# Mutating a minibinder against the MmcQ-like protein of Corynebacterium

The target was the MmcQ-like protein from Corynebacterium.

Target sequence: MSTPLFDTARARCHDLPGAEKTFPFDGHNADIEVWKVRGKMFAMLTRGVVTLKADPHEAEMLRATHDWIQPGWHMNKRHWISVGDGVFAEGAQYLHDLVTDSYLLVAAGLPRRRRPVDPATFGRDEGG

Starting binder sequence: GMTVREKKLEFMEKLLEIDEDQIERKAFEGLQLAIAMERAGDNDKAVAKVVTKLMNAVSDGEPVDLEEIKEMARRYIENWEKQ

Modelled complex:
């Protein structure tokens, strides 16, 4: 599955420390692509959308603000959003940051010793 | 290949033997089935409910009641010929 949306999300997922692509069916299911950190899903690429974890208040605001953000399909609607290609109206960086945010939320739920990064400080090394 | 109707039955039959180490695999098998259902315009709410319960265990770490899943599958199978 190769679309600009998936290519952009996939490139960010690949760059995140400890992120691993997995395949639910012996590594050969092209319809569902899952990215995990320490065994916990933080991104799912399927059905033309990128499904990501979000803070419940942020998820509610994102869905209210953007019609290309919907509740995660067959997922906990308070914690998961599905992002469509309309995100490019905000720019590729917006999607990049949403992927990063999902990764950090999931990493923060890991035991401290298993976290690949410090979720409180990751992404601040450039002063940006 | 199998029809979407037949795939739904096969999915439910396999759930009769689900155990803890199969939850993630069955959740994604169910999601793949849900994709096929969507493409065919099949809105089977019983299958959707089972898939969502399994996916919540994977996505949020929520406990899943395996006996409840098996009972939902048994009821689906019992009613299959009426559909």
């Amino acid at each position: 599955m190769s679309t600009p949306l998936f290519d952009t999300a996939r490139a960010r997922c690949h760059d995140l420390p400890g992120a691993e692509k997995t395949f639910p069916f012996d590594g050969h299911n092209a319809d569902i692509e899952v990215w995990k950190v320490r065994g916990k899903m933080f991104a799912m690429l399927t059905r033309g959308v990128v499904t990501l974890k979000a803070d419940p208040h942020e998820a509610e605001m994102l869905r209210a603000t953007h019609d290309w953000i919907q509740p995660g399909w067959h997922m906990n609607k308070r914690h998961w959003i599905s992002v469509g290609d309309g995100v490019f109206a905000e720019g590729a960086q917006y999607l990049h940051d949403l992927v990063t945010d999902s990764y950090l939320l999931v990493a923060a739920g890991l035991p401290r010793r298993r976290r690949p990064v410090d979720p409180a400080t990751f992404g601040r090394d450039e002063g940006g | 290949g199998m029809t979407v109707r037949e795939k739904k039955l096969e999915f439910m039959e396999k759930l009769l033997e689900i155990d803890e180490d199969q939850i993630e695999r069955k959740a994604f098998e169910g999601l793949q089935l849900a994709i096929a259902m969507e493409r065919a315009g099949d809105n089977d709410k019983a299958v959707a409910k089972v898939v969502t319960k399994l996916m919540n265990a994977v996505s949020d770490g929520e406990p899943v009641d395996l006996e409840e899943i098996k009972e939902m599958a048994r009821r689906y199978i019992e009613n299959w010929e009426k559909q």

All structures and outcomes here were predicted by computation, and none was measured.

## Round 1: A34M and E62S

In the starting design, the first incumbent, A34 on helix 2 lay against target W73 and H74, while the loop residue E62 only grazed target N76. The two mutations were predicted to be tolerated, with no real gain, so the incumbent stayed. M34 met the same two rings and S62 had no lasting contact. The longer side chain at 34 apparently found nothing new to hold.

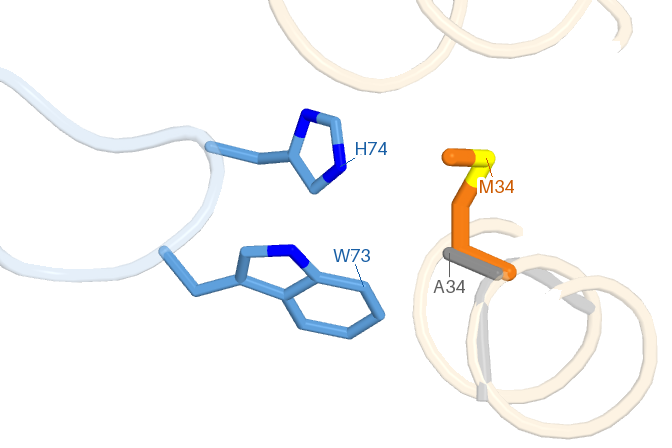
A34M beside target W73 and H74, with the old side chain in gray, the new one in orange and target residues in blue. The close-ups each come from a single predicted structure, whose polar contacts are dashed; only those that persist from model to model count as bonds in the text.

## Round 2: R25E and E29A

On helix 2, binder R25 formed a salt bridge with target D26, and E29 rested on target F25. The score hardly distinguished this variant from the incumbent, which was kept. E25 lost touch with the target, while A29 still reached F25. The salt bridge therefore looked dispensable, as solvent-exposed ion pairs often are.

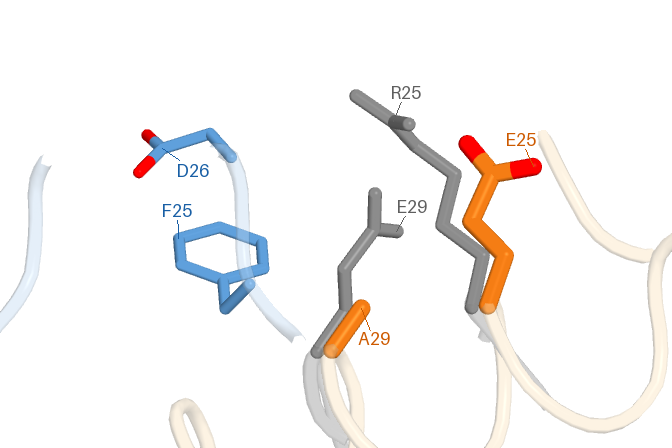
R25E and E29A with target F25 and D26.

## Round 3: R25I and L31I

Binder R25 again began paired with target D26, and L31 sat among target I32, M44, W73 and H74. The modelled interface came out about even, and neither mutation was adopted.

I25 picked up target F25, while I31 retained only I32 and H74. Binder F28 and M55 now reached target M44 and E38 leaned on R47, but I35 left R47 and T52 lost its hydrogen bond to H74. The gains and losses may simply have cancelled.

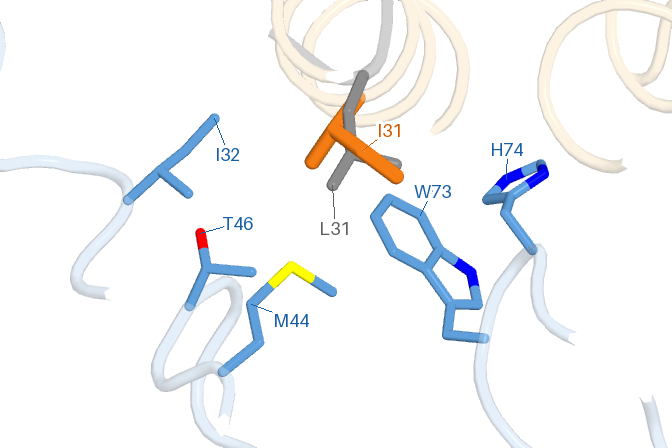
L31I among target I32, M44, T46, W73 and H74.

## Round 4: F28L and S59A

The ring of binder F28, on helix 2, covered target P24, I32 and V34. S59, on helix 3, touched target M75 and W80. The calculation disfavored the pair. A59 kept both of serine's neighbors, but L28 reached only P24. Leucine probably could not span the hydrophobic patch as the ring had, although a cost from S59A could not be excluded.

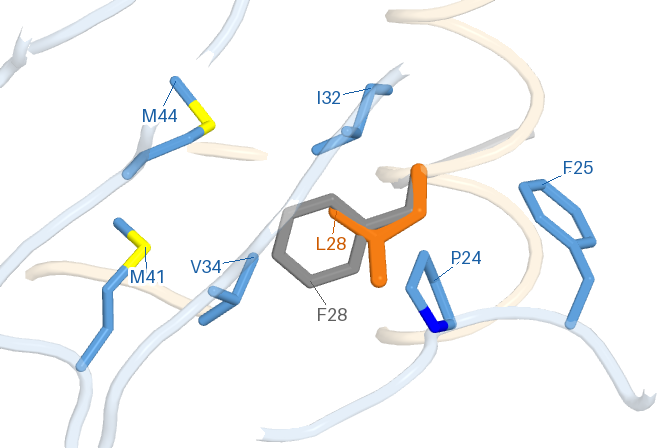
F28L with target P24, F25, I32, V34, M41 and M44.

## Round 5: F28L and I35S

This round combined leucine in place of the binder ring over target P24, I32 and V34 with serine in place of I35, which contacted target I32, R47 and W73. The modelled interface deteriorated sharply. L28 touched P24 and F25, and S35 held only W73. Both positions had let go of target I32, and thinning two nearby hydrophobic contacts at once was the likely problem.

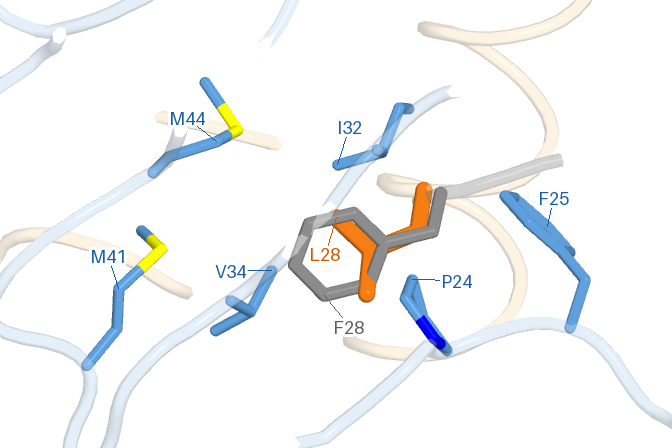
F28L near target P24, F25, I32, V34, M41 and M44.

## Round 6: E24K and F28I

Binder E24 made a salt bridge with target K36, one helical turn from where F28 covered P24, I32 and V34. The result was far inferior by the score. K24 placed a positive charge close to K36, and I28 merely brushed I32. Either charge repulsion or the lost ring packing could have explained the drop, and both may have contributed.

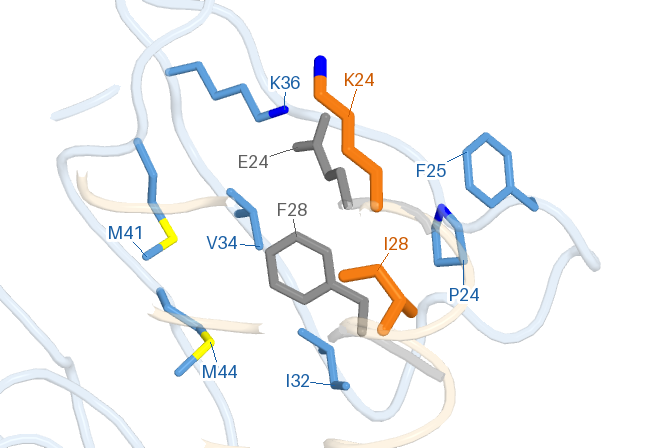
F28I and E24K with target P24, F25, I32, V34, K36, M41 and M44.

## Round 7: F11W and S59V

F11, on binder helix 1, had no persistent contact with the target, while S59 lay against target M75 and W80. These mutations were predicted to be advantageous, and the variant became the incumbent.

V59 added target M41 to serine's two partners, and binder N56 settled against target M75 and N76. A compact nonpolar side chain plausibly suited two methionines and a tryptophan better than a hydroxyl did. W11 remained off the interface, though it could have helped through the binder's own fold.

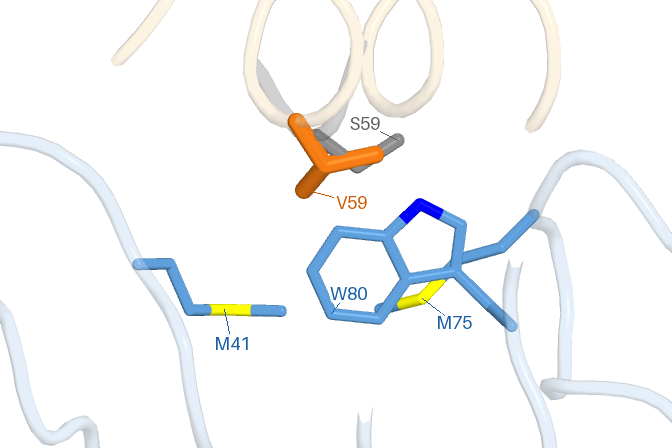
S59V against target M41, M75 and W80.

## Round 8: A34N and T52Y

Binder A34 touched target W73 and H74, and T52, on helix 3, both packed against H74 and hydrogen-bonded to it. Compared with the new incumbent, the modelled interface deteriorated.

N34 kept only W73. Y52 contacted H74 and M75 but made no hydrogen bond. Binder N56 also lost its packing on target M75 and N76, and D60 lost a salt bridge with target K53. The bulky tyrosine may have nudged helix 3, and the polar asparagine may have been a poor match for the rings.

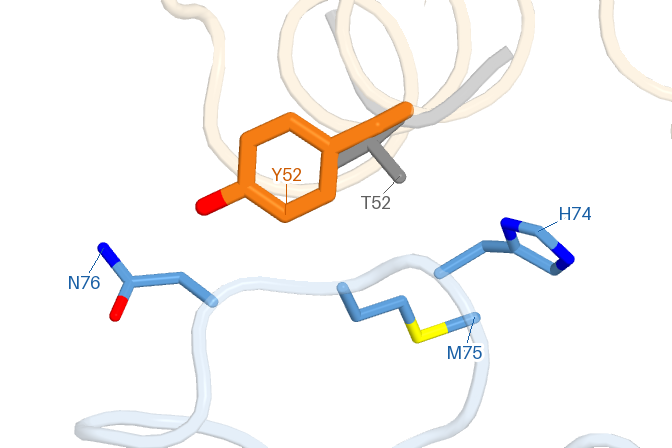
T52Y beside target H74, M75 and N76.

## Round 9: A34L and M55H

Binder A34 faced target W73 and H74, while M55 on helix 3 made only glancing contact with H74 and M75. The calculation strongly disfavored this combination.

L34 kept both rings and H55 rested on M75, but binder F28 and L31 lost target I32, and L31 also lost W73. Since methionine had been tolerated at 34, size alone was an unlikely explanation. Leucine's branching, the more polar histidine, or both may have unseated helix 2.

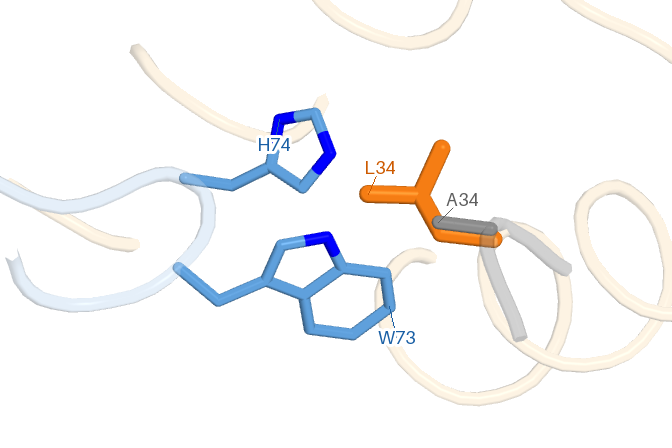
A34L next to target W73 and H74.

## Round 10: F28L and E38R

Binder F28 spanned target P24, I32 and V34, and E38, further along helix 2, paired with target R47 while touching W73. Replacing both was predicted to be severely damaging.

L28 again reached just P24 and F25, and R38 brought its positive charge close to R47. New hydrogen bonds, from binder R25 to the target P24 backbone and from D60 to N76, came with the loss of the D60 salt bridge to target K53. Repulsion probably compounded the missing ring.

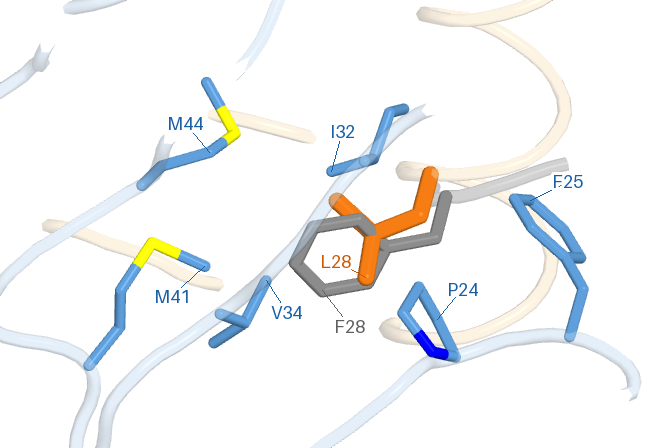
F28L alongside target P24, F25, I32, V34, M41 and M44.

## Round 11: A34M and V59F

In the incumbent, A34 adjoined target W73 and H74, and V59 met target M41, M75 and W80. The variant proved inferior by the score.

Both new side chains kept the same partners. Binder M55 gained target M75, but three other binder contacts went: V51 with H74, N56 with M75 and D60 with K53. A34M had been tolerated in round 1, so suspicion fell on phenylalanine, which may have propped helix 3 away from the surface.

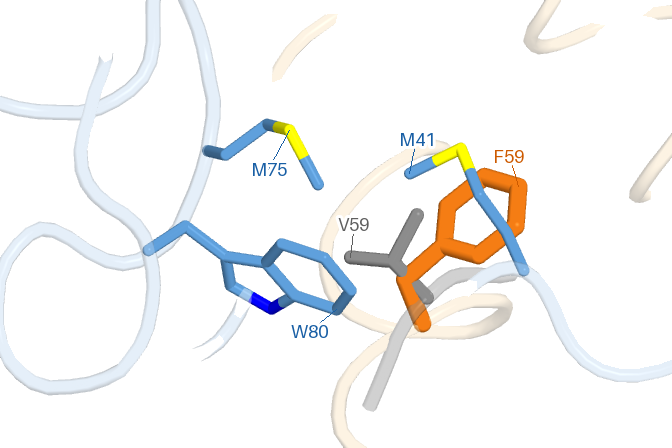
V59F against target M41, M75 and W80.

## Round 12: I35M and V59W

Binder I35 contacted target I32, R47 and W73, and V59 contacted M41, M75 and W80. The incumbent was favored over this variant by the calculation. M35 and W59 kept all those partners, while binder F28 gained target F25 and R39 lost a salt bridge with target D31. The contacts did not clearly explain the result, though excess bulk at 59 would agree with the previous round.

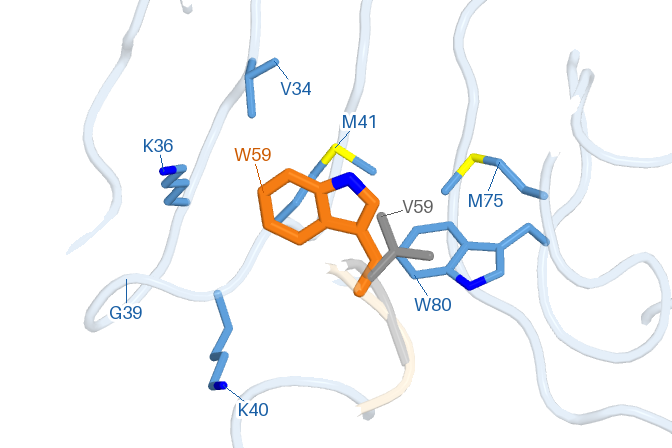
V59W with target V34, K36, G39, K40, M41, M75 and W80.

## Round 13: K7M and Q32G

K7, on binder helix 1, had no regular partner on the target. Q32, on helix 2, leaned on target F25 and hydrogen-bonded to N29. The modelled interface improved, and both mutations passed into a new incumbent.

M7 showed no stable contact in this comparison, and G32 only skimmed target I32. Binder N56 lost its packing on target N76, and D60 its salt bridge with K53, so the contacts offered no explanation. Removing glutamine might have given the target loop more room, but that remained a guess.

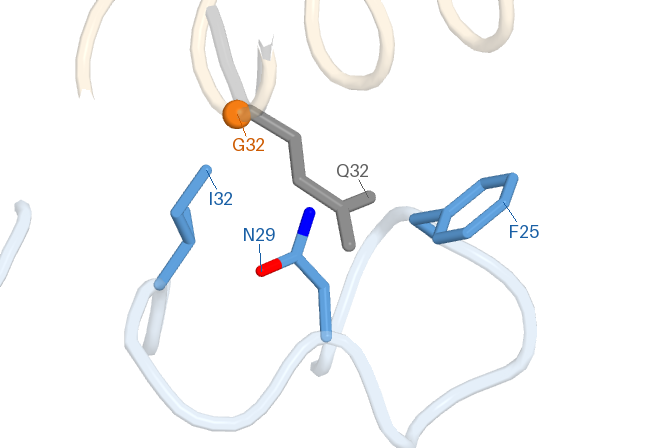
Q32G near target F25, N29 and I32.

## Round 14: V58A and Y76W

Neither V58 on binder helix 3 nor Y76 on helix 4 engaged the target consistently. The variant was superior by the score and took over as the incumbent.

A58 and W76 stayed off the interface too. Elsewhere, binder R39 gained a hydrogen bond to the target H28 backbone and D60 packed against target W80, while N56 lost target M75. The benefit was presumably indirect, perhaps a shift in how the binder's helices fitted together, and could not be assigned to either mutation.

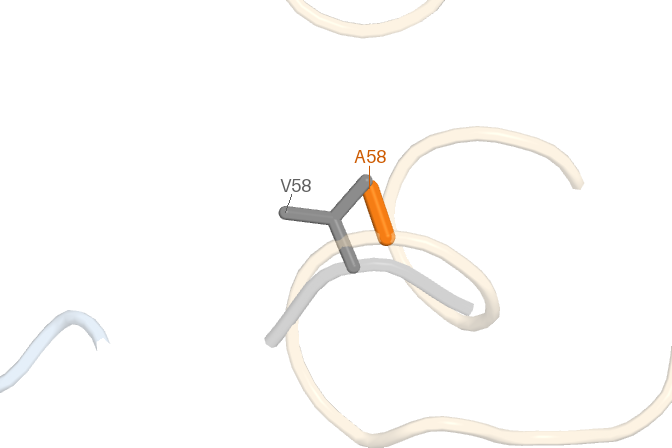
V58A, with no target residue close enough to be drawn.

## Round 15: M7N and I35L

In the incumbent's model, M7 now lay against target H28, and I35 touched target A30, I32, R47 and W73. This pair was predicted to be damaging.

N7 lost H28, and L35 exchanged A30 for D31. Binder R39 gave up the H28 backbone for packing and a salt bridge with target D31, while binder F28 lost target I32 and E38 lost W73. Losing methionine's contact, changing the branching at 35, or both may have shifted the fit against this loop.

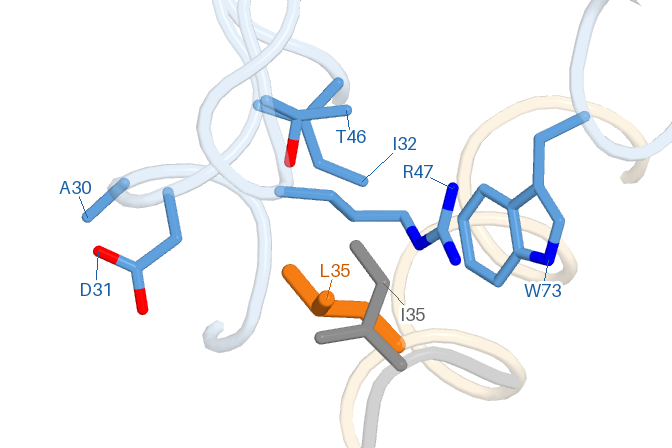
I35L among target A30, D31, I32, T46, R47 and W73.

## Round 16: E17D and W80F

E17 on helix 1 and the binder's own W80 on helix 4 both lacked sustained target contacts. The calculation had no real preference, and the incumbent stood. D17 and F80 did not engage the target either. Conservative changes away from the interface probably left the binding face much as it was.

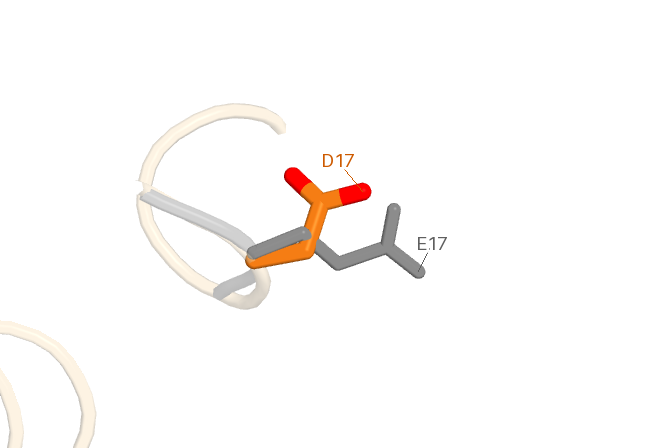
E17D, with no target residue near enough to be shown.

## Round 17: R25K and K82N

By this stage binder R25 had no dependable target contact, and neither did K82 on helix 4. Both mutations together were predicted to be tolerated, without earning a place in the incumbent. K25 and N82 found no partners. Position 25 had now accepted acidic, hydrophobic and basic replacements, which suggested that little depended on it.

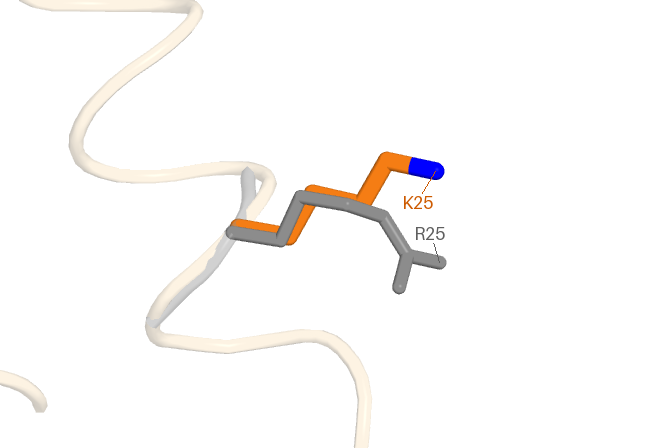
R25K, with no target residue within drawing range.

## Round 18: F28K and E62N

Binder F28 still covered target P24, I32 and V34, and E62 now hydrogen-bonded to target N76. The modelled interface deteriorated badly.

K28 reached only P24, and N62 made no lasting contact. Binder M7 and R39 both lost target H28, and E38 lost W73. A charged, flexible side chain on a hydrophobic patch was the likeliest cause, though the missing N76 bond may have added to it.

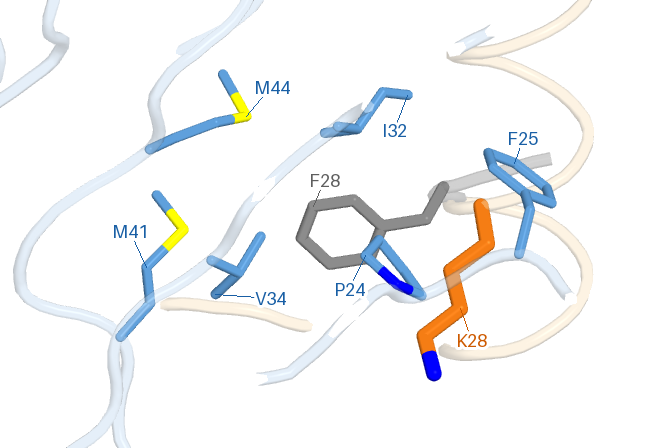
F28K with target P24, F25, I32, V34, M41 and M44.

## The resulting design

The best design was the incumbent from round 14, carrying K7M, F11W, Q32G, V58A, S59V and Y76W. It was far superior to the start by the score, and its interface was predicted with confidence.

Final binder sequence: GMTVREMKLEWMEKLLEIDEDQIERKAFEGLGLAIAMERAGDNDKAVAKVVTKLMNAAVDGEPVDLEEIKEMARRWIENWEKQ

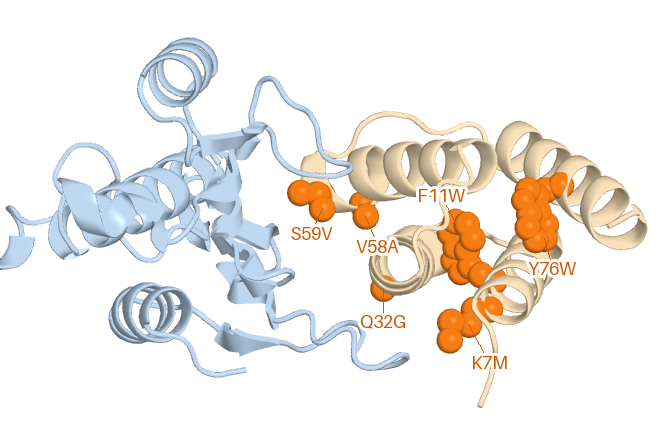
The whole final complex, with the target in pale blue, the binder in pale orange and the side chains that differ from the start as orange spheres.

## What this target wants from a binder

The predictions favor a hydrophobic face on binder helix 2, with phenylalanine at 28 over target P24, I32 and V34, leucine or isoleucine at 31 near I32 and H74, and isoleucine at 35 against A30, I32, R47 and W73. Every variant that replaced F28 or I35 fared worse, although each carried a second mutation. Alanine suffices at 34 beside target W73 and H74, and methionine there brought no gain.

Acidic residues are favored on either side of this face, with binder E24 opposite target K36 and E38 opposite R47. Both charge reversals appeared in strongly disfavored variants, each of which also lacked F28.

On helix 3, the models favor a compact hydrophobic residue such as valine at 59, against target M41, M75 and W80, over a large aromatic one. Around it, binder V51 and T52 hold target H74, while N56, D60 and E62 hydrogen-bond to N76 or W80. At the other edge, binder M7 and R39 meet the target's H28 loop, and glycine at 32 was part of an improvement. Position 25 appears flexible in its requirements.

The predictions thus argue against losing the ring at 28, placing positive charges opposite target K36 or R47, and crowding helix 3 with large rings. They also suggest that positions away from the interface deserve attention, since one improvement came entirely from there.